# Fitting a minibinder to a PRC-barrel protein

How does a small protein cover a surface that mixes oily side chains, exposed backbone and charged groups? Burying hydrocarbon is generally favorable, but a polar group that gives up water needs a new partner. That is the problem posed by the strands, helices and loops of our site, on a PRC-barrel domain-containing protein from Bacillaceae.

Here is the target, possibly one domain of that protein: MGDYIVNQAGAKIYRDINKHQLLNIPVLQSDEEVGVVYEVLSVGSLGLNRDHIITVKKQDQVVAYRLPNDLSGWAEHVQLFSYQGKKVFPSKVEFGNLNNENYAHIY

And here is our 68-residue starting binder: DEEEEVYITIDGKEYELSLVIYEDENGDPYLVVYSDELDLLWFVNSEGEIDVFVEYDGKEYVFVLRPQ

Backbone model:
């Protein structure tokens, strides 16, 4: 068994969720600040414990990150929308932490 | 809850995968792909398909599930 697979978008994905870096989400001081924006190519699920992985394009590389668990609802809803035929990916998505809550906003 | 069954074949044996739409505590729907027998890793792709990766007997298999 290999250590990883390569998903359709081209990212290395590990079956051990803890081998992925957690998505770094900046803490904002007000809603006037802008979080970090990534071009998200795919959202995936590992197992049944609400472990989600996003695949993003960073300049000339494709990288997978583990999502914080409080974004699991967002991840699961966008997976369903994409499966139902809404063109969700690729999309630019802003991530931020405001008032101790993570958010994801698709442009 | 709405459920769809899909069958895949690994080494000549069929396995059932379930695609189920559940509702969360707010009534908002979400998709789960699972198997009683297989550990799944799955991604929605840019075409709205589901790529399912299965590790079986030390090997990796990939299946593409398309919306009906």
């Amino acid at each position: 068994m290999g250590d990883y697979i390569v998903n359709q978008a081209g990212a290395k994905i590990y079956r051990d969720i803890n081998k992925h870096q957690l998505l770094n989400i900046p803490v904002l001081q007000s809603d006037e600040e802008v979080g970090v924006v990534y071009e998200v190519l795919s959202v995936g699920s590992l197992g049944l414990n609400r472990d989600h992985i996003i695949t993003v394009k960073k300049q000339d590389q494709v990288v997978a990150y583990r999502l914080p668990n409080d974004l699991s609802g967002w991840a699961e809803h966008v997976q369903l929308f994409s499966y139902q035929g809404k063109k969700v990916f690729p999309s630019k998505v802003e991530f931020g932490n405001l008032n101790n809550e993570n958010y994801a906003h698709i442009y | 809850d709405e459920e769809e069954e899909v069958y895949i074949t690994i080494d000549g044996k069929e396995y059932e995968l379930s695609l189920v739409i559940y509702e969360d505590e707010n009534g908002d729907p979400y998709l789960v792909v699972y198997s009683d027998e297989l550990d799944l890793l799955w991604f929605v792709n840019s075409e709205g398909e589901i790529d399912v990766f299965v590790e079986y007997d030390g090997k990796e298999y990939v299946f593409v599930l398309r919306p009906q």

Every structure and outcome we discuss comes from computation, and none from experiment. In each round, a script edits the best binder so far, which we call the baseline, and we compare the two.

## Around the target's Arg15 and helical face

We begin with Y30F+E60L. Binder Tyr30 rests against target Glu76, while binder Glu60 touches target Ile5 and forms a salt bridge with Arg15. The pair is predicted to be harmful, so we keep the starting design. Both new side chains retain the packing, but the salt bridge goes, as does a backbone hydrogen bond between binder Phe53 and target Arg15. Binder Glu55 pairs with that arginine instead. The lost charge is a plausible cause, though this round cannot separate the edits.

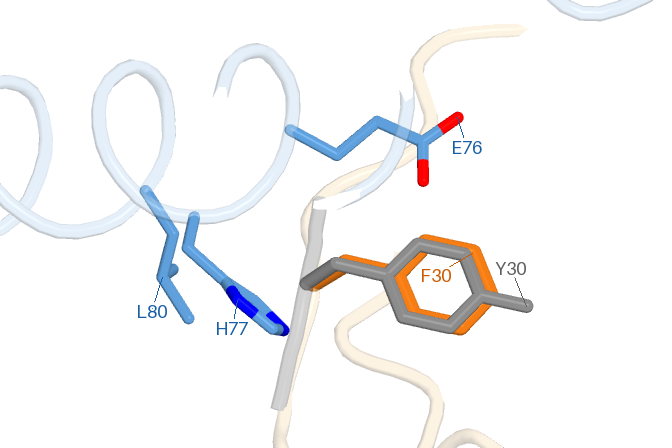
Y30F is shown near target Glu76, His77 and Leu80, with the old side chain gray, the new one orange and target residues blue. In every panel, a dashed line is a polar contact in that particular model; the description keeps to bonds found in a majority of the models.

Next comes E55Q, at a glutamate lying against target Met1 and Arg15. It is predicted to be harmless, but without a gain the baseline stays. Glutamine still touches Arg15, suggesting that this charge and the Met1 contact are dispensable.

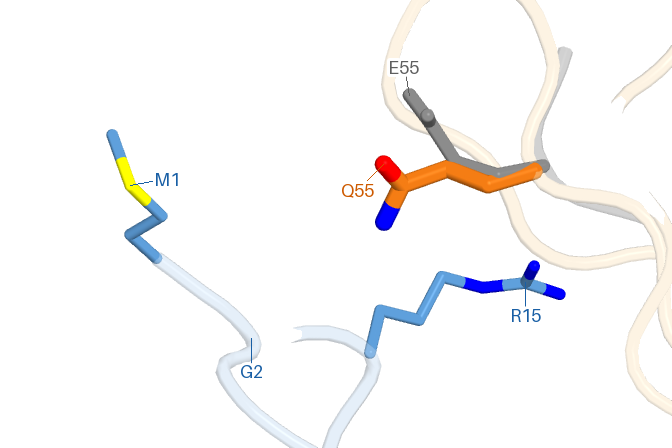
E55Q appears beside target Met1, Gly2 and Arg15.

E60I changes only the glutamate that meets target Ile5 and pairs with Arg15. The prediction is harmful, and we discard it. Isoleucine keeps the Ile5 contact, but the arginine again switches to binder Glu55 and loses its bond to binder Phe53. Hydrocarbon apparently cannot replace the carboxylate at position 60.

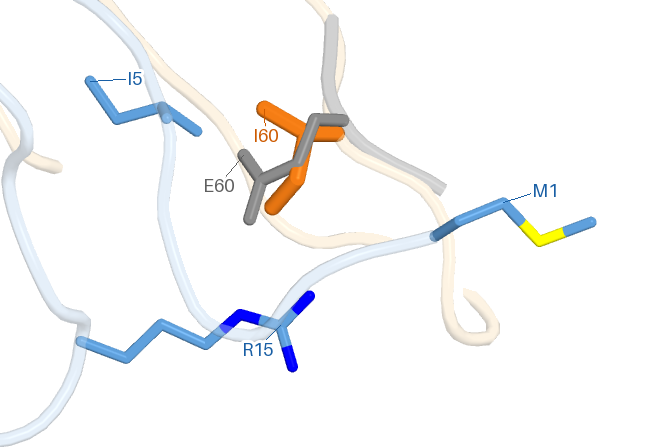
E60I is drawn with target Met1, Ile5 and Arg15.

## The binder's fourth strand

This strand makes backbone hydrogen bonds with the target. F43Y adds a hydroxyl to a ring lying among target Asn7, Ile13, Gly44 and Ile53. The edit is predicted to be harmless, leaving the baseline unchanged. Tyrosine hydrogen-bonds to Asn7 and exchanges the isoleucines for target Ser42 and Val43, while binder Val44 loses its backbone bond to Val43. Gains and losses may cancel.

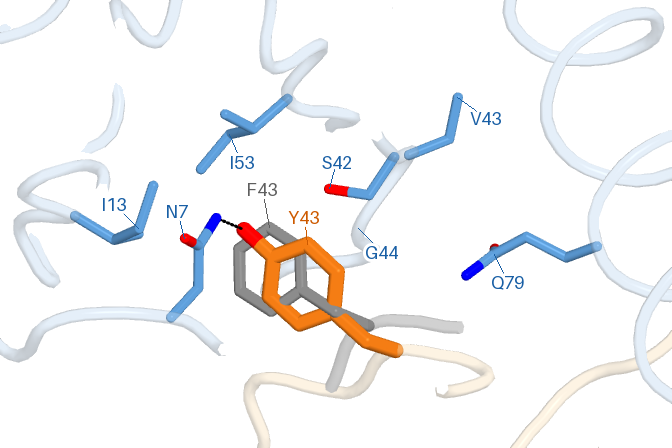
F43Y sits among target Asn7, Ile13, Ser42, Val43, Gly44 and Ile53.

L41F replaces a leucine nestled against target Ile5, Ile13 and Leu46. This is predicted to be harmful, so leucine stays. The ring keeps those partners and also reaches target Arg15, which loses its bond to binder Phe53. Perhaps the extra bulk displaces the arginine.

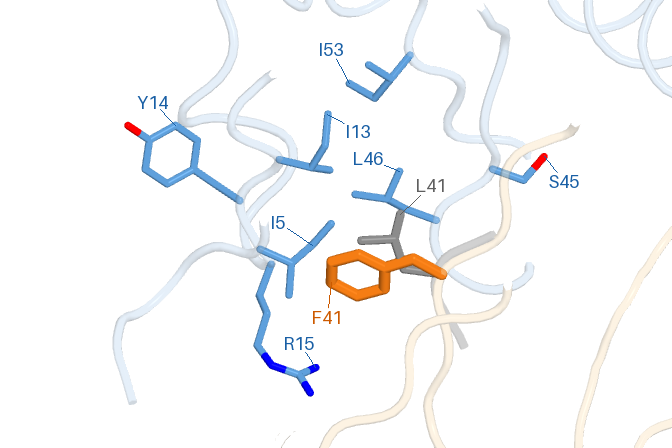
L41F is shown with target Ile5, Ile13, Arg15 and Leu46.

Now consider D24T+L41W, changing that same leucine and an aspartate hydrogen-bonded to target His77. Predicted to be very harmful, the pair is dropped. Binder Thr24 loses the bond and only grazes target Arg50. Tryptophan leaves target Ile5 and Ile13, lying against Tyr14, Arg15 and Leu46, and binder Leu40 loses its backbone bond to target Gly47. The ring may be too large, but either edit could contribute.

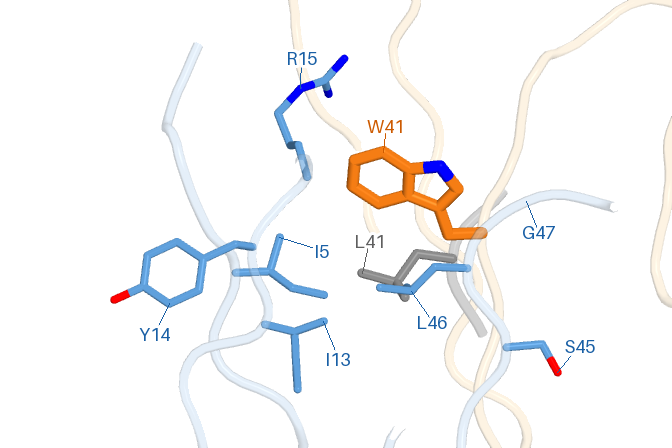
L41W appears near target Ile5, Ile13, Tyr14, Arg15 and Leu46.

## Beside the target's Tyr83

In L31P+L40F, the first leucine leans on target Leu80 and Tyr83, and the second bonds through its backbone to target Gly47. Together they are predicted to be severely harmful, and neither is kept. No reliable binding arrangement emerges, so contacts cannot explain why. Proline lacks a backbone NH and may disrupt its strand, though it is not tested alone.

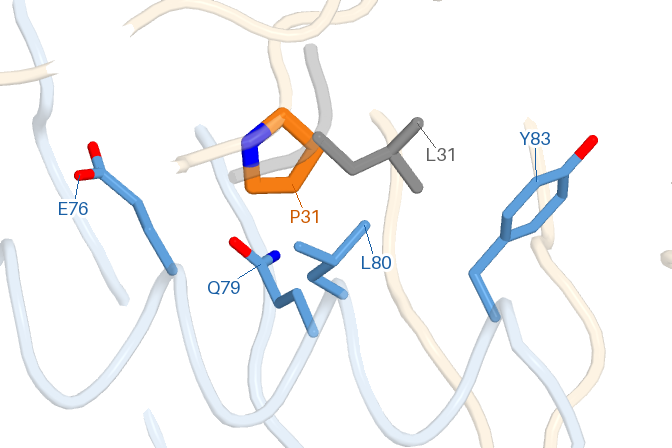
L31P is drawn with target Glu76, Gln79, Leu80 and Tyr83.

E4D shortens a glutamate that merely brushes target Tyr83. The prediction is harmless, and the baseline stands. Aspartate makes no lasting target contact, and there was probably little to lose.

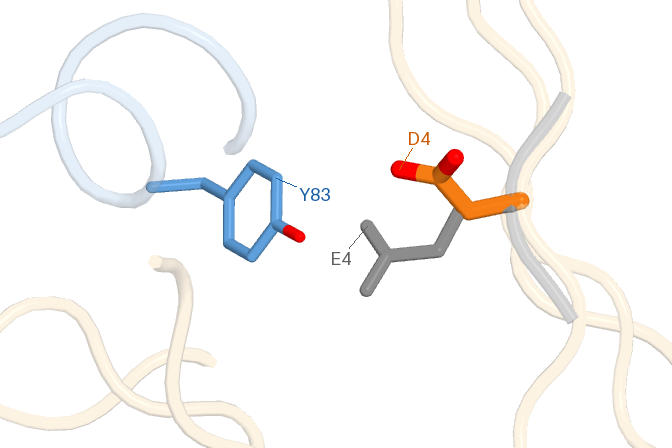
E4D is shown with target Tyr83.

## The fifth strand and surrounding rim

Our next round is D51I+F53Y. Binder Asp51 hardly reaches target Gln8, while binder Phe53 contacts target Ile5 and Asn7 and has that backbone bond with Arg15. The pair is predicted to be helpful and becomes the baseline. Isoleucine settles against Gln8, which now hydrogen-bonds to binder Asn45, and tyrosine preserves the old ring's contacts. Binder Val44 gains target Tyr83 but loses its backbone bond to target Val43. A closer fit around Gln8 may explain the gain, although neither edit earns separate credit.

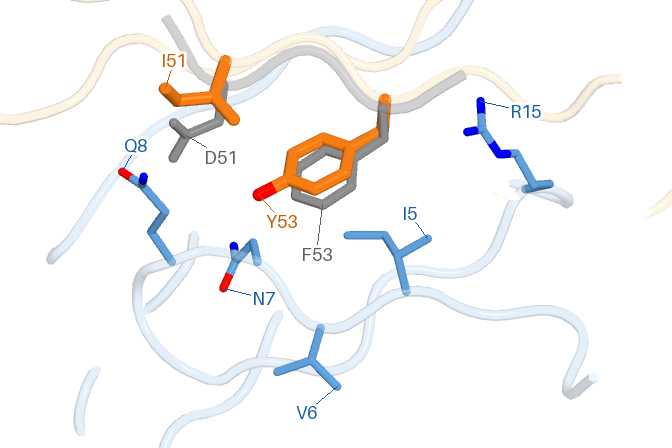
D51I+F53Y appears alongside target Ile5, Val6, Asn7, Gln8 and Arg15.

D28E lengthens an aspartate that now only skims target His77. It is predicted to be harmless and is not carried forward. Glutamate makes fuller contact with the histidine, evidently to little effect.

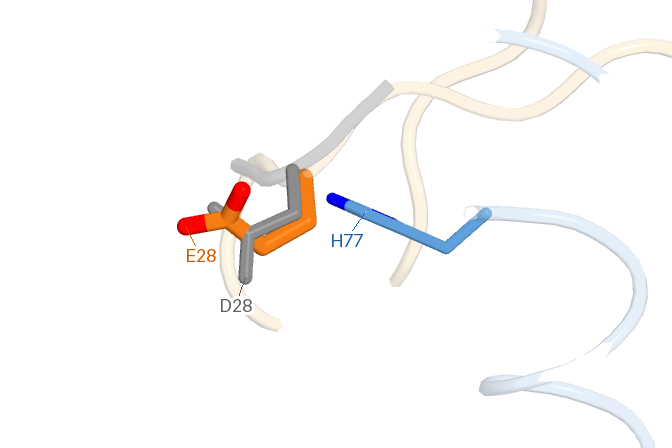
D28E is drawn beside target His77.

G48V+E55D alters a glycine in faint contact with target Ser82 and Tyr83, and a glutamate now just grazing target Arg15. This combination is predicted to be very harmful, so the baseline holds. The binder cannot be placed with confidence. Valine might crowd a space suited to glycine, but we cannot exclude an effect of the shorter acid.

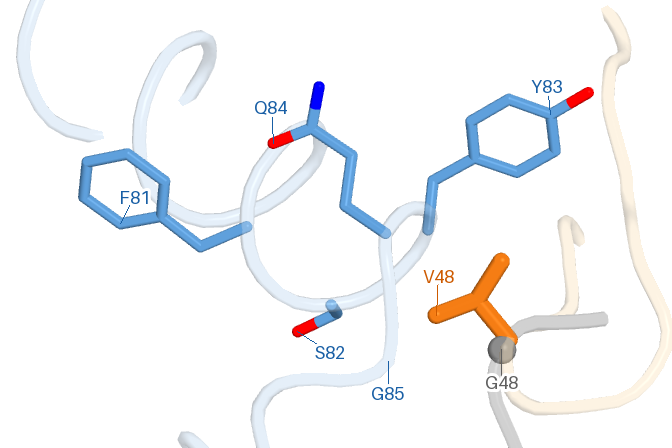
G48V is overlaid on the earlier design's pose, near target Ser82, Tyr83 and Gln84.

## The fourth strand and binder loops

With L40H+Q68M, we change the leucine whose backbone bonds to target Gly47, and a terminal glutamine with no stable target partner. The predicted effect is strongly harmful, and both edits are dropped. Histidine keeps the backbone bond, and methionine brushes target Tyr83. Binder Leu41 shifts from target Ile13 to Arg15, which gains salt bridges with binder Asp39 and Glu55. Disturbed packing may matter, but these contacts do not clearly explain so large a loss.

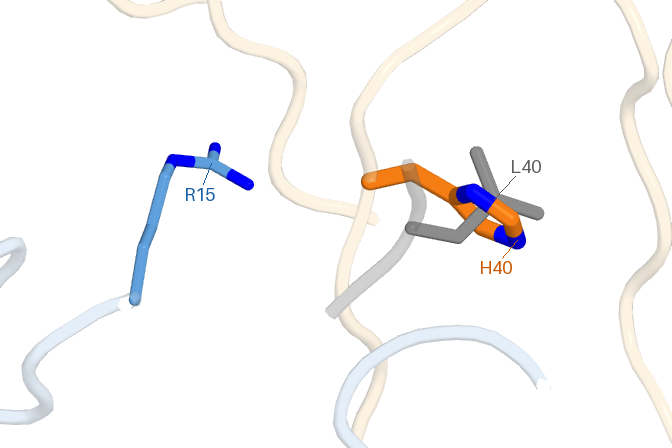
L40H is shown with target Arg15.

L41E puts an acid where leucine meets target Ile5, Ile13 and Leu46. It is predicted to be very harmful, and we set it aside. There is no dependable pose to inspect, but burying a charge among oily groups is probably costly.

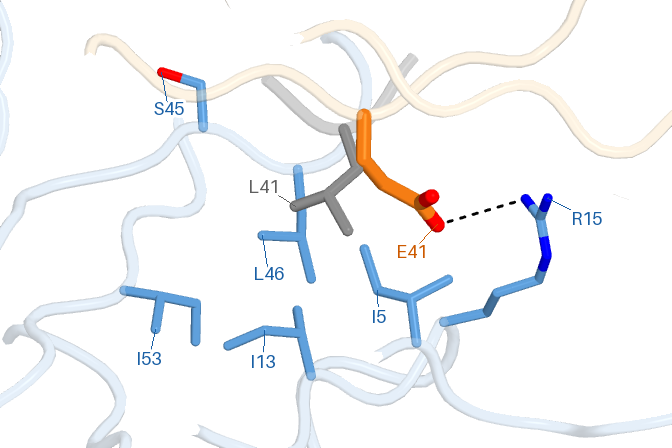
L41E appears with target Ile5, Ile13, Arg15 and Leu46.

V44S replaces a valine tucked against target Gln79, Ser82 and Tyr83. Here the prediction is harmful, so valine remains. Serine retains only Gln79, and is likely too small and polar to fill the space.

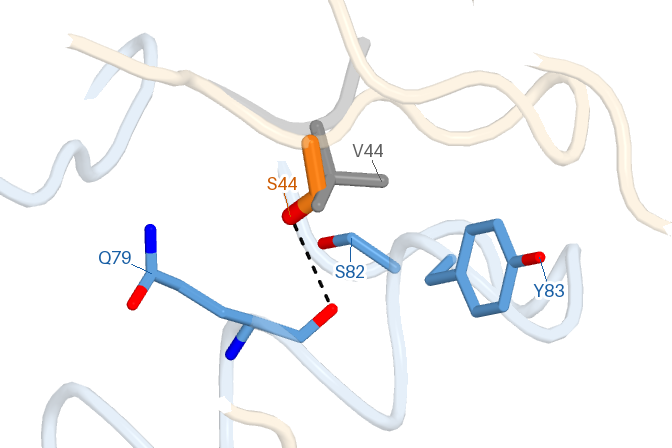
V44S is drawn with target Gln79, Ser82 and Tyr83.

L41S returns us to the leucine facing target Ile5, Ile13 and Leu46. Predicted to be severely harmful, it is rejected. Serine reaches only Leu46, and binder Tyr53 loses its backbone bond with target Arg15. Taken together, the variants suggest that position 41 needs both nonpolar character and a leucine-like shape.

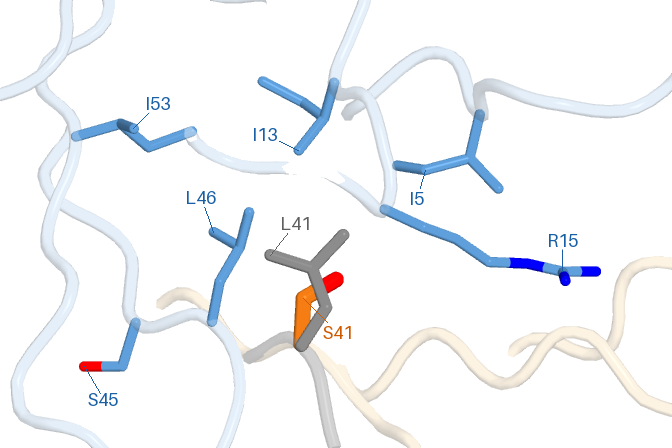
L41S is shown near target Ile5, Ile13, Arg15 and Leu46.

## The third strand and the helical face

P29E replaces a proline that rests on target Leu80 and hydrogen-bonds through its backbone to His77. The edit is predicted to be helpful, and we carry it forward. Glutamate keeps that bond but gives up Leu80, and binder Asp24 loses its own bond to His77. Meanwhile binder Tyr30 gains target Gly73, and binder Leu31 gains target Gln79 and a backbone bond with Glu76. Removing proline's constraint may let the strand settle against the helix; no new salt bridge points to a role for the charge.

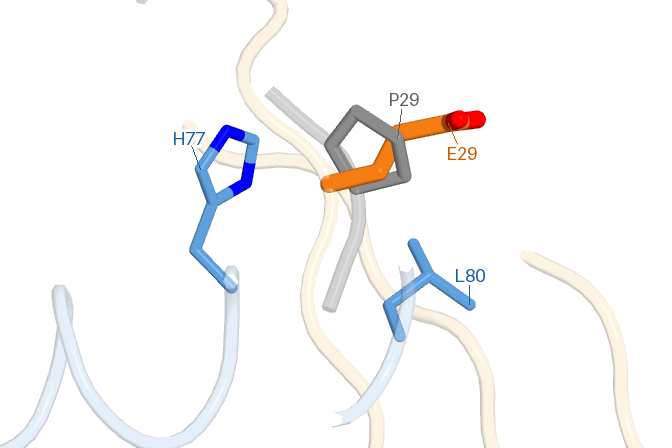
P29E appears beside target His77 and Leu80.

## The whole interface

The best design carries P29E+D51I+F53Y and is predicted to be far better than the start: DEEEEVYITIDGKEYELSLVIYEDENGDEYLVVYSDELDLLWFVNSEGEIIVYVEYDGKEYVFVLRPQ

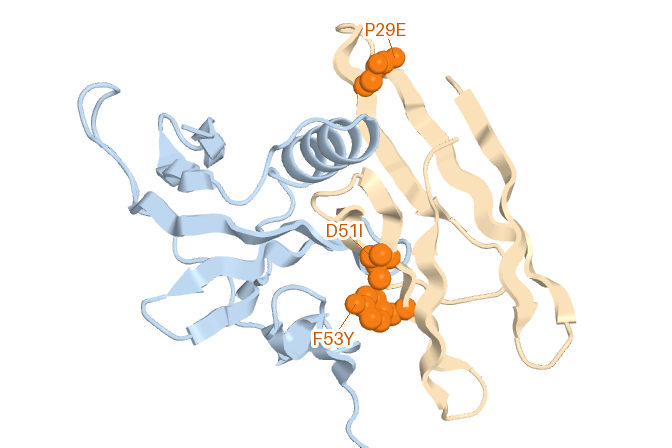
The final complex shows the target in pale blue and the binder in pale orange, with the P29E+D51I+F53Y side chains as orange spheres.

So what does this target want? The predictions favor backbone pairing from binder Leu40 and Trp42 to target Gly47 and Ser45, supported by well-fitted side chains. On the binder, that means leucine at 41, an aromatic ring at 43, where phenylalanine and tyrosine both serve, and nonpolar valine at 44.

Around that core, they favor binder Glu60 facing target Arg15, binder Ile51 and Tyr53 as a pair, and glutamate over proline at 29, with binder Leu31 lying against the target's helix.

They disfavor aromatic, acidic or small polar replacements at binder position 41, serine at 44, and hydrocarbon in place of the acid at 60. Edits at binder Leu31, Leu40 and Gly48 also deserve caution, though that evidence comes only from paired changes.